User: The target is the PqqD family peptide modification chaperone from an Actinomycetes bacterium.

Target sequence: MVIWSRAGNVLWRSVPGYLVLATDGGTPSEVFGSGSEVWELLQHPVETEALVTALAEAYSTTVELVRPAVERLLEQLLAGGYVEQTG

Starting nanobody, numbered sequentially along the chain: QVQLVESGGGLVQPGGSLRLSCAASGSISSLHIVGWYRQAPGEQRESVASMPSSGGTRYADSVKGRFTISRDNAKNTVALQMNSLKPEDTAVYYCHALRFRRRSFYDYWGQGTQVTVSS

This is the structural model for those sequences.
């Protein structure tokens, strides 16, 4: 069971169509697609399954269709230092 | 301070083409994202195309294959080539830029240029 949360000291801005994130001293990164919605749900620590379920409901689709994109997005955010995971 | 000025809007027949241009008064190389948005009366402003500094371009599904965003760093301009125009493309088009500086993001918007697609 993996819990995700926003890393500390992340600056961000949500615009229509994408999310932009930056850490101290880092180059800003652009995240397209569901990035803004995922980031909003990460205001509080959230388990992977709860996140996937919330997005499937928001987009009126199935967990199976949403999960791969959400997992790729979480990996991208983790690699950039924008989120943390705990087990 | 960056100022953005759009040009190239107008009245065009369905199926026609227009090329919008956005001139920036400041250095475009300092902008992390440049792009085009549009807003029809009574609707929310929506992203049409964007060109982040990280590379790649993004288009709204409704314009893919018909519109092309481009950047000319030497002329300090961003352009939107609009082909196969439809009445649904009628809107005010805005140039947008996003800058990251001093631990903050700044948005810059042009004043807009009207595109009307009508017979």
């Amino acid at each position: 069971m993996v819990i995700w949360s926003r890393a500390g000291n992340v600056l961000w801005r949500s615009v229509p169509g994408y999310l932009v994130l930056a850490t101290d001293g880092g180059t800003p990164s652009e995240v397209f697609g569901s990035g803004s919605e995922v980031w909003e749900l990460l205001q509080h620590p959230v388990e992977t399954e709860a996140l996937v379920t919330a997005l499937a409901e928001a987009y009126s689709t199935t967990v199976e269709l949403v999960r791969p994109a959400v997992e790729r997005l979480l990996e991208q955010l983790l690699a950039g230092g924008y989120v943390e995971q705990t087990g | 301070q960056v100022q953005l000025v759009e040009s190239g809007g107008g009245l065009v027949q369905p199926g026609g083409s227009l090329r919008l241009s956005c001139a920036a008064s400041g250095s475009i190389s300092s902008l992390h994202i440049v792009g085009w948005y549009r807003q029809a009366p009574g609707e929310q402003r929506e992203s049409v195309a964007s060109m982040p500094s990280s590379g790649g371009t993004r288009y709204a599904d409704s314009v893919k294959g018909r519109f092309t965003i481009s950047r000319d760093n030497a002329k300090n301009t961003v352009a939107l080539q609009m082909n196969s125009l439809k009445p649904e493309d009628t809107a005010v088009y805005y140039c947008h830029a996003l800058r990251f500086r001093r631990r903050s993001f700044y948005d810059y918007w042009g004043q807009g240029t009207q595109v009307t697609v009508s017979s």

Reply: All structures and binding changes discussed here are computational predictions, with no measurement to confirm them.

User: What happens with leucine in place of the nanobody's His32, in CDR1?

Reply: The edit is predicted to be neutral. Leucine rests against target Pro28 as histidine does. Elsewhere, binder Ser53 gains a hydrogen bond to target Glu30, while binder Tyr37 loses one to the backbone of target Pro16. The starting sequence remains the working design.

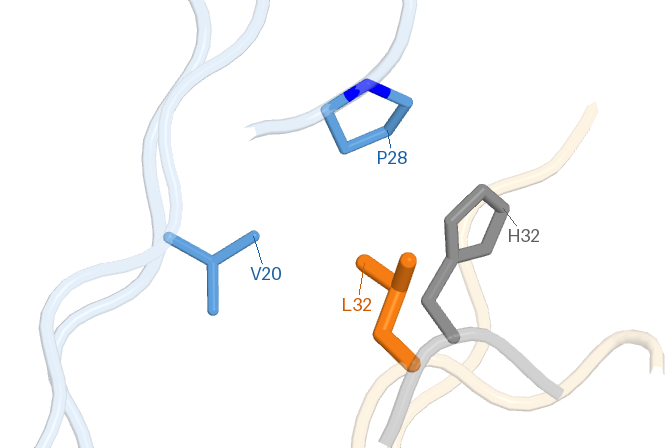
Leucine in place of His32 near target Val20 and Pro28, with the old side chain gray, the new one orange and target residues blue. Only one of the repeated predictions is pictured each time, with dashes for its possible hydrogen bonds; only those that persist from model to model count as bonds in the text.

User: And asparagine in place of Arg58, in CDR2?

Reply: It ranks about the same and is not kept. Arginine lies against target Phe32, whereas the shorter asparagine only grazes target Pro16, Gly17 and Tyr18. A new hydrogen bond from binder Ser50 to that tyrosine may help offset the loss.

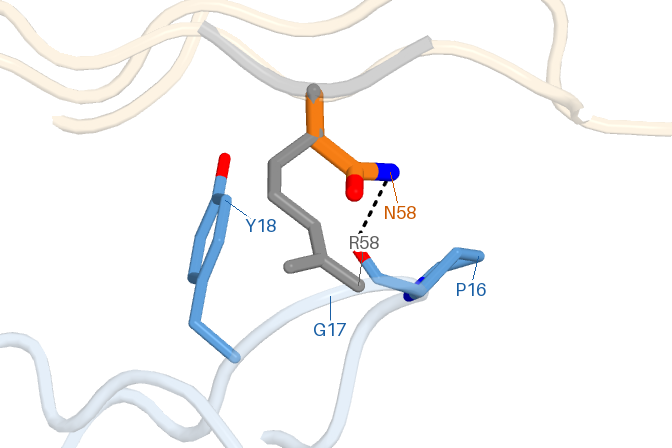
Asparagine in place of Arg58 near target Pro16, Gly17 and Tyr18, with the old binder laid onto the new pose.

User: What about tyrosine in place of Arg58 and, in CDR3, tyrosine in place of Leu98 and leucine in place of Arg103?

Reply: This variant underperforms in silico and is dropped. In the working design, Leu98 meets target Val20, and Arg103 touches target Leu11 and forms a salt bridge with Asp24. Leucine cannot make that bridge, but without a reliable pose the cause stays open.

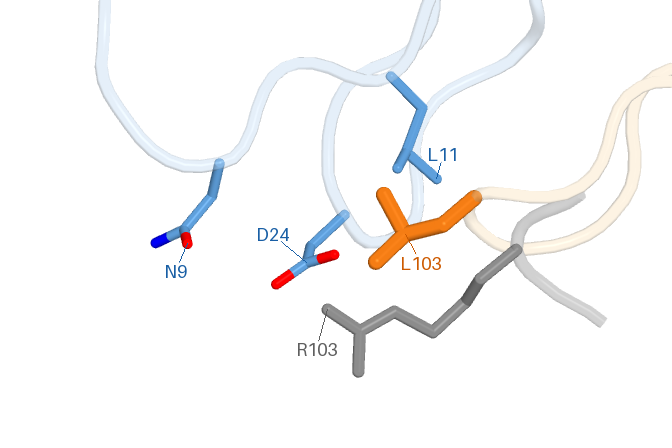
Leucine in place of Arg103, laid onto the earlier pose, near target Asn9, Leu11 and Asp24.

User: Suppose we put proline in place of Arg58, asparagine in place of Leu98 and leucine in place of Phe105.

Reply: That ranks worse, again with no dependable pose, so the working design stands. Phe105, in CDR3, covers target Leu11, Trp12, Arg13, Val20 and Pro28. Shrinking it while making position 98 polar could cost hydrophobic contact, though the proline may also matter.

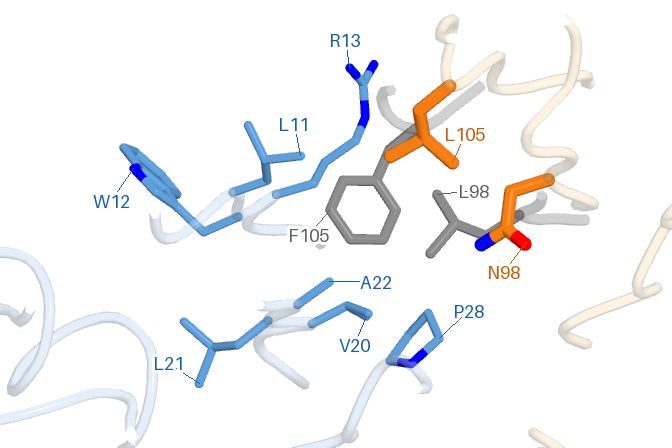
Leucine in place of Phe105 and asparagine in place of Leu98, laid onto the earlier pose, near target Leu11 to Arg13, Val20 to Ala22 and Pro28.

User: How about histidine in place of Arg58, tryptophan in place of Phe100 and glutamate in place of Asp107?

Reply: Together they are predicted to strengthen binding, and this becomes the working design. His58 keeps the contact with target Phe32. In CDR3, Glu107 preserves the salt bridge to target Arg13, and Trp100 sets a larger ring on the same target Leu11, Ala22 and Pro28. Binder His32 also gains a hydrogen bond to target Glu30. Fuller coverage by tryptophan is plausible, but no edit can be credited alone.

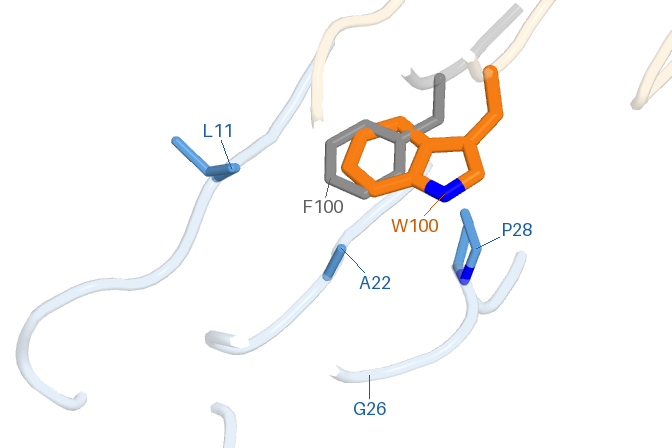
Tryptophan in place of Phe100 near target Leu11, Ala22, Gly26 and Pro28.

User: What does leucine in place of His32 do on this background?

Reply: This time it ranks better and is kept. The position trades target Pro28 and Glu30, hydrogen bond included, for hydrophobic contact with target Val20. Binder Pro52 also reaches target Tyr18, and His58 meets target Pro16. The earlier neutral result suggests that the benefit depends on the surrounding residues.

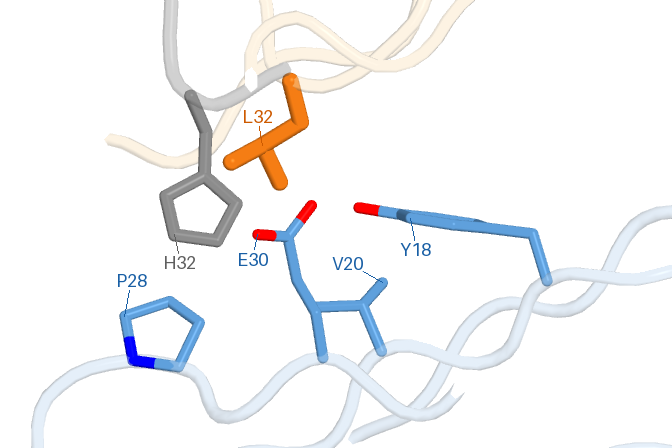
Leucine in place of His32 near target Tyr18, Val20, Pro28 and Glu30.

User: And methionine in place of Phe105?

Reply: It is predicted to be strongly deleterious and is discarded. Phenylalanine spans target Leu11, Trp12, Arg13 and Val20, while the variant has no trustworthy pose. A flexible chain probably substitutes poorly for a flat ring on these strand residues.

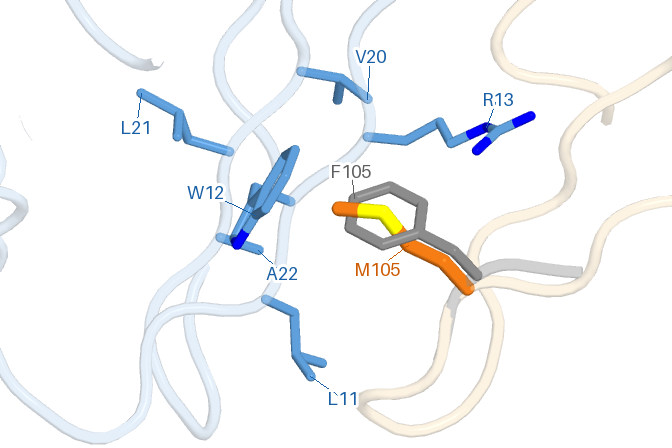
Methionine in place of Phe105 near target Leu11 to Arg13 and Val20 to Ala22.

User: What about methionine in place of Leu31, in CDR1?

Reply: The ranking hardly moves, so Leu31 stays. Neither side chain makes lasting contact with the target.

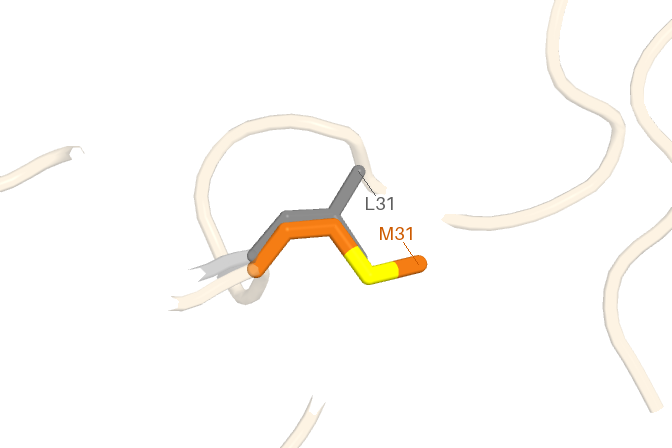
Methionine in place of Leu31, with no target residue close enough to draw.

User: Now combine methionine in place of Leu31 with arginine in place of Gly56, in CDR2, and aspartate in place of Glu107.

Reply: The combination outperforms the working design in silico and replaces it. Glu107 has been only brushing target Arg13, whereas aspartate sits against it and restores the salt bridge. Positions 31 and 56 have no steady contact before or after, and binder Arg103 loses its bridge to target Asp24. Aspartate is the likeliest contributor, though this step does not isolate it.

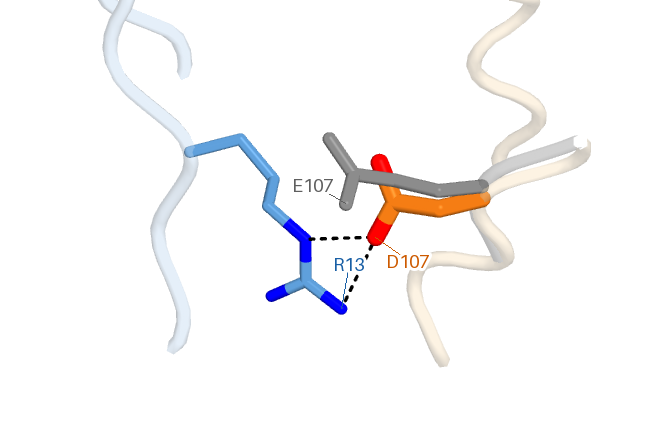
Aspartate in place of Glu107 beside target Arg13.

User: What follows from tyrosine in place of His58, glutamine in place of Arg103 and leucine in place of Phe105?

Reply: The variant ranks far worse and is set aside. Position 58 shifts from target Pro16 to Gly17, and position 103 stays marginal. Leu105 retains target Leu11, Trp12 and Arg13 but loses Val20 and a backbone hydrogen bond to Arg13, making it a reasonable suspect.

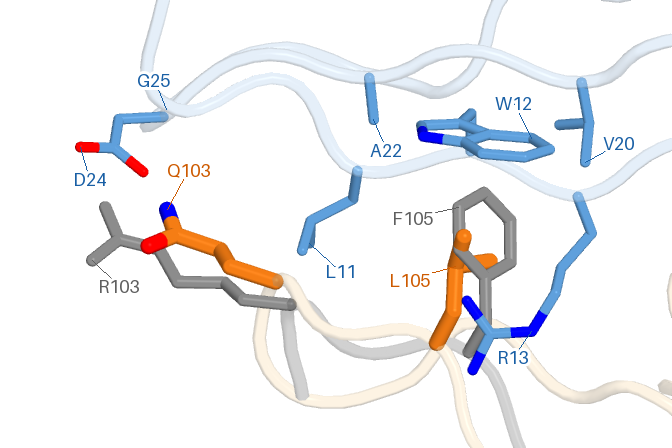
Leucine in place of Phe105 and glutamine in place of Arg103 near target Leu11 to Arg13, Val20, Ala22, Asp24 and Gly25.

User: And leucine in place of Ile33, in CDR1?

Reply: This edit is predicted to be beneficial and carries forward. Isoleucine contacts target Tyr18, and leucine adds target Val15, although binder Ser47 leaves target Pro16. Branching farther from the backbone seems to let it reach both hydrophobic residues.

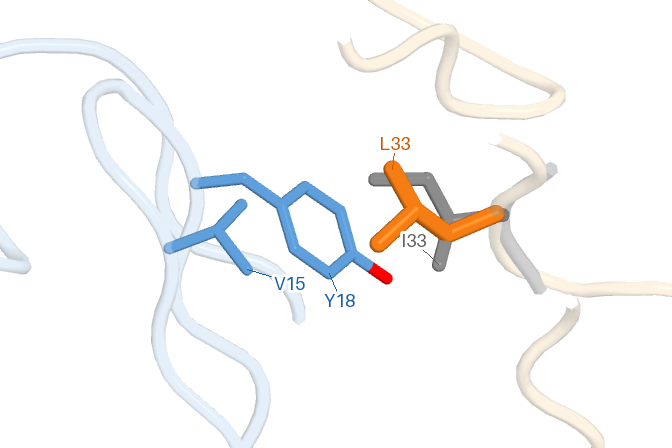
Leucine in place of Ile33 near target Val15 and Tyr18.

User: What about arginine in place of Ser30, also in CDR1?

Reply: The prediction is neutral, and serine stays. Neither residue engages the target consistently, so the added charge has no evident partner.

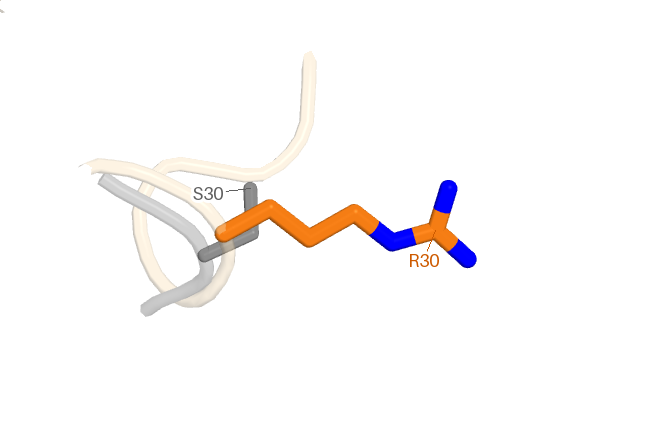
Arginine in place of Ser30, with no target residue close enough to draw.

User: Consider glutamate in place of Gly55, in CDR2, tryptophan in place of Phe105 and glutamate in place of Asp107.

Reply: These are predicted to weaken binding sharply, and none is kept. Gly55 skims target Phe32, Phe105 covers its hydrophobic patch and Asp107 pairs with target Arg13. Tryptophan may be too bulky here, but the variant's pose is too uncertain to tell.

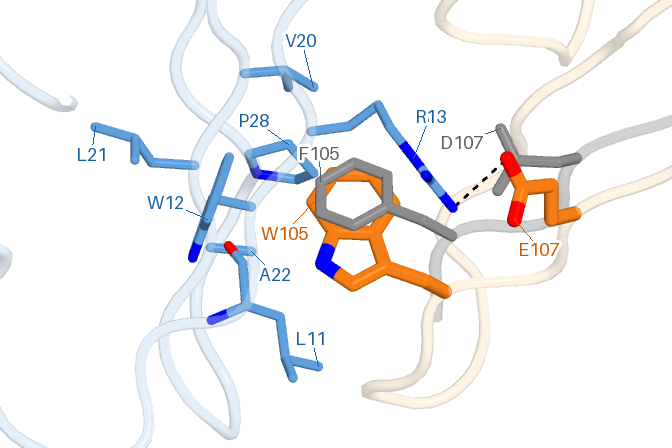
Tryptophan in place of Phe105 and glutamate in place of Asp107 near target Leu11 to Arg13, Val20 to Ala22 and Pro28.

User: How do methionine in place of Leu33, leucine in place of Trp100 and serine in place of Arg103 fare?

Reply: They underperform badly in silico, leaving the working design unchanged. No reliable pose emerges. Arg103 is already peripheral, so the trouble more likely lies in altering Leu33 or removing the ring over target Leu11, Ala22 and Pro28.

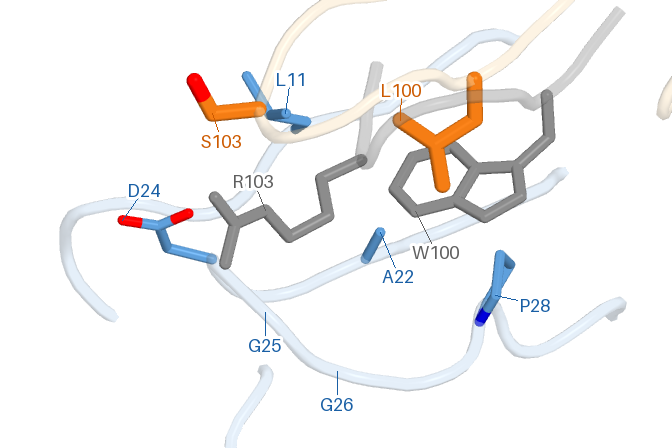
Leucine in place of Trp100 and serine in place of Arg103 near target Leu11, Ala22, Asp24 to Gly26 and Pro28.

User: And alanine in place of Leu32, with isoleucine in place of both Gly55 and Trp100?

Reply: This ranks much worse and is not adopted. Ile100 touches target Val20 and Pro28 but gives up Leu11 and Ala22. Ala32 loses leucine's now light contact with Val20, Ile55 finds no steady partner, and binder Ser54 loses its hydrogen bond to target Glu30. Any of these could contribute.

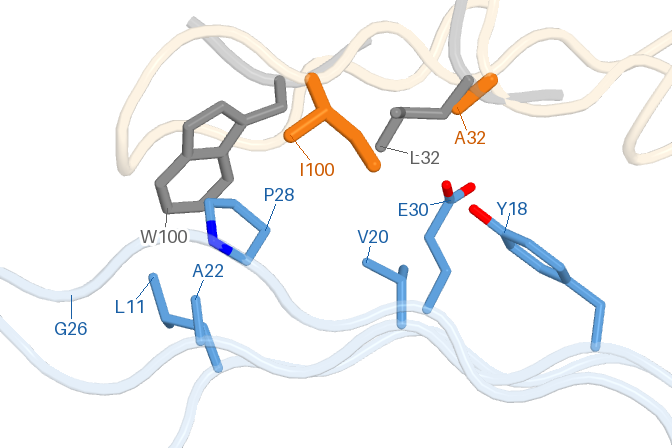
Isoleucine in place of Trp100 and alanine in place of Leu32 near target Leu11, Tyr18, Val20, Ala22, Gly26, Pro28 and Glu30.

User: What about isoleucine alone in place of Phe105?

Reply: It is predicted to be deleterious, so phenylalanine stays. Isoleucine holds target Leu11, Trp12 and Arg13 and makes a backbone hydrogen bond to Arg13, but misses Val20. Binder Leu33 also loses target Val15, and Trp100 loses target Leu11. The ring's reach appears to support the neighboring contacts too.

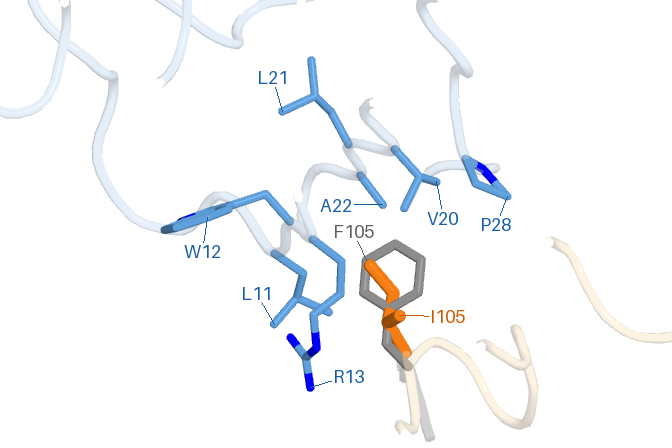
Isoleucine in place of Phe105 near target Leu11 to Arg13, Val20 to Ala22 and Pro28.

User: Suppose we use asparagine in place of Leu32, phenylalanine in place of Leu33 and serine in place of Trp100.

Reply: A large weakening of binding is predicted, with no credible pose, and the edits are dropped. Positions 32 and 100 turn polar beside largely hydrophobic target surface, and phenylalanine may crowd target Val15 and Tyr18. Their effects cannot be separated.

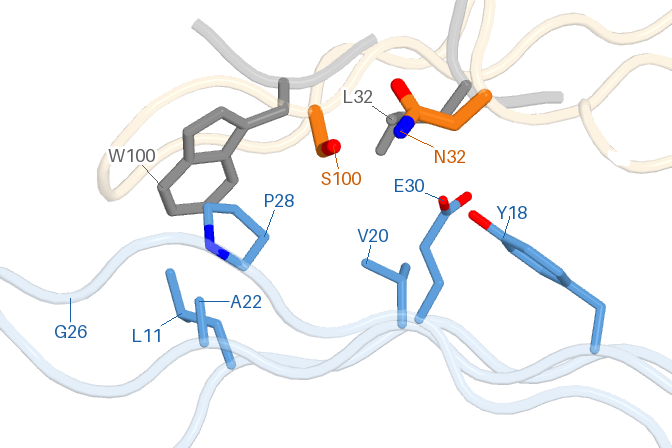
Serine in place of Trp100 and asparagine in place of Leu32 near target Leu11, Tyr18, Val20, Ala22, Gly26, Pro28 and Glu30.

User: And tryptophan in place of Leu32?

Reply: It ranks far worse, so leucine remains. Leucine only brushes target Tyr18, Val20 and Glu30, while tryptophan presses against Val20, Pro28 and Glu30. Binder His58 even gains a hydrogen bond to the backbone of target Pro16. The contacts do not explain this result.

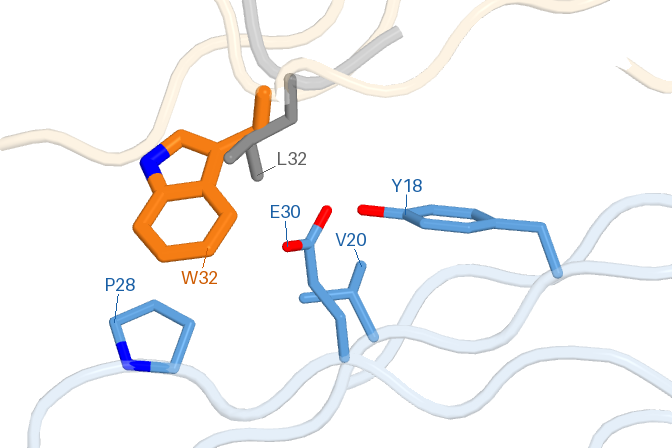
Tryptophan in place of Leu32 near target Tyr18, Val20, Pro28 and Glu30.

User: What about phenylalanine in place of Leu32, valine in place of Ser50, in CDR2, and tyrosine in place of Asp107?

Reply: The set is predicted to be highly deleterious and is not kept. Its pose is unresolved. Tyrosine removes the charge that pairs with target Arg13, position 32 again carries a large ring, and valine replaces a serine that skims target Val15 and Pro16. The share of each is unknown.

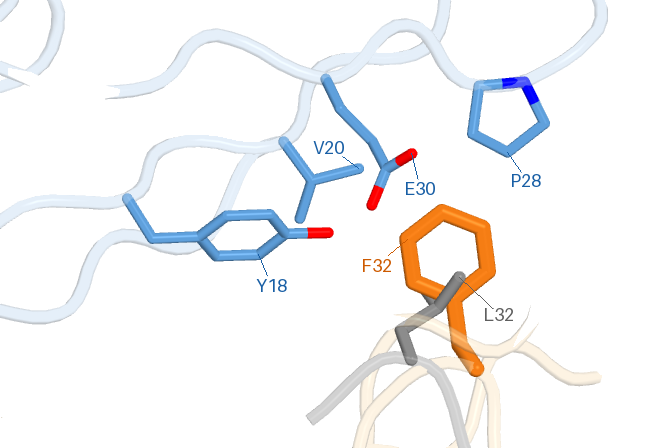
Phenylalanine in place of Leu32 near target Tyr18, Val20, Pro28 and Glu30.

User: Which design comes out best, and what does this target want?

Reply: The working design, carrying Met31, Leu32, Leu33, Arg56, His58 and Trp100, ranks far better than the start and has a confidently predicted interface.

Final sequence: QVQLVESGGGLVQPGGSLRLSCAASGSISSMLLVGWYRQAPGEQRESVASMPSSGRTHYADSVKGRFTISRDNAKNTVALQMNSLKPEDTAVYYCHALRWRRRSFYDYWGQGTQVTVSS

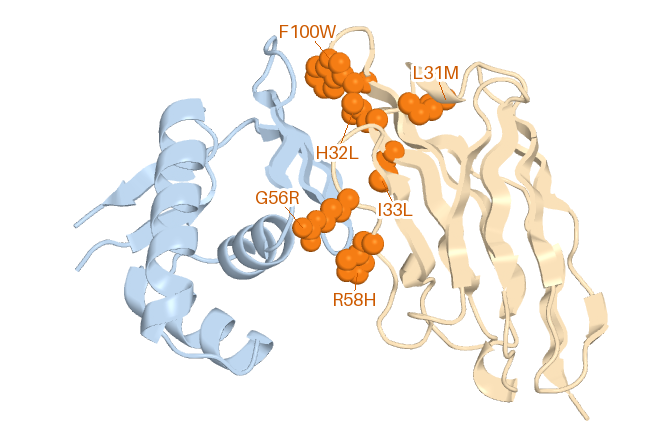
The final complex, with the target pale blue, the binder pale orange and side chains that differ from the start as orange spheres.

The predictions favor two aromatic residues in CDR3: phenylalanine at 105 across target Leu11, Trp12, Arg13 and Val20, and tryptophan at 100 over target Leu11, Ala22 and Pro28. Target Arg13 also meets binder Leu98 and suits an acidic partner at 107, probably aspartate.

In CDR1 they favor leucine at 33, against target Val15 and Tyr18, and leucine at 32 once the surrounding edits are present. From CDR2, Pro52 contacts target Tyr18 and Phe32, Ser54 hydrogen-bonds to target Glu30, and His58 rests on target Pro16. The single edits at binder positions 30 and 31 make little difference.

The predictions argue against replacing Phe105 or putting tryptophan at 32, even though the latter adds contact. Non-aromatic residues at 100 and loss of the charge at 107 also look unfavorable, though that evidence comes only from combined edits.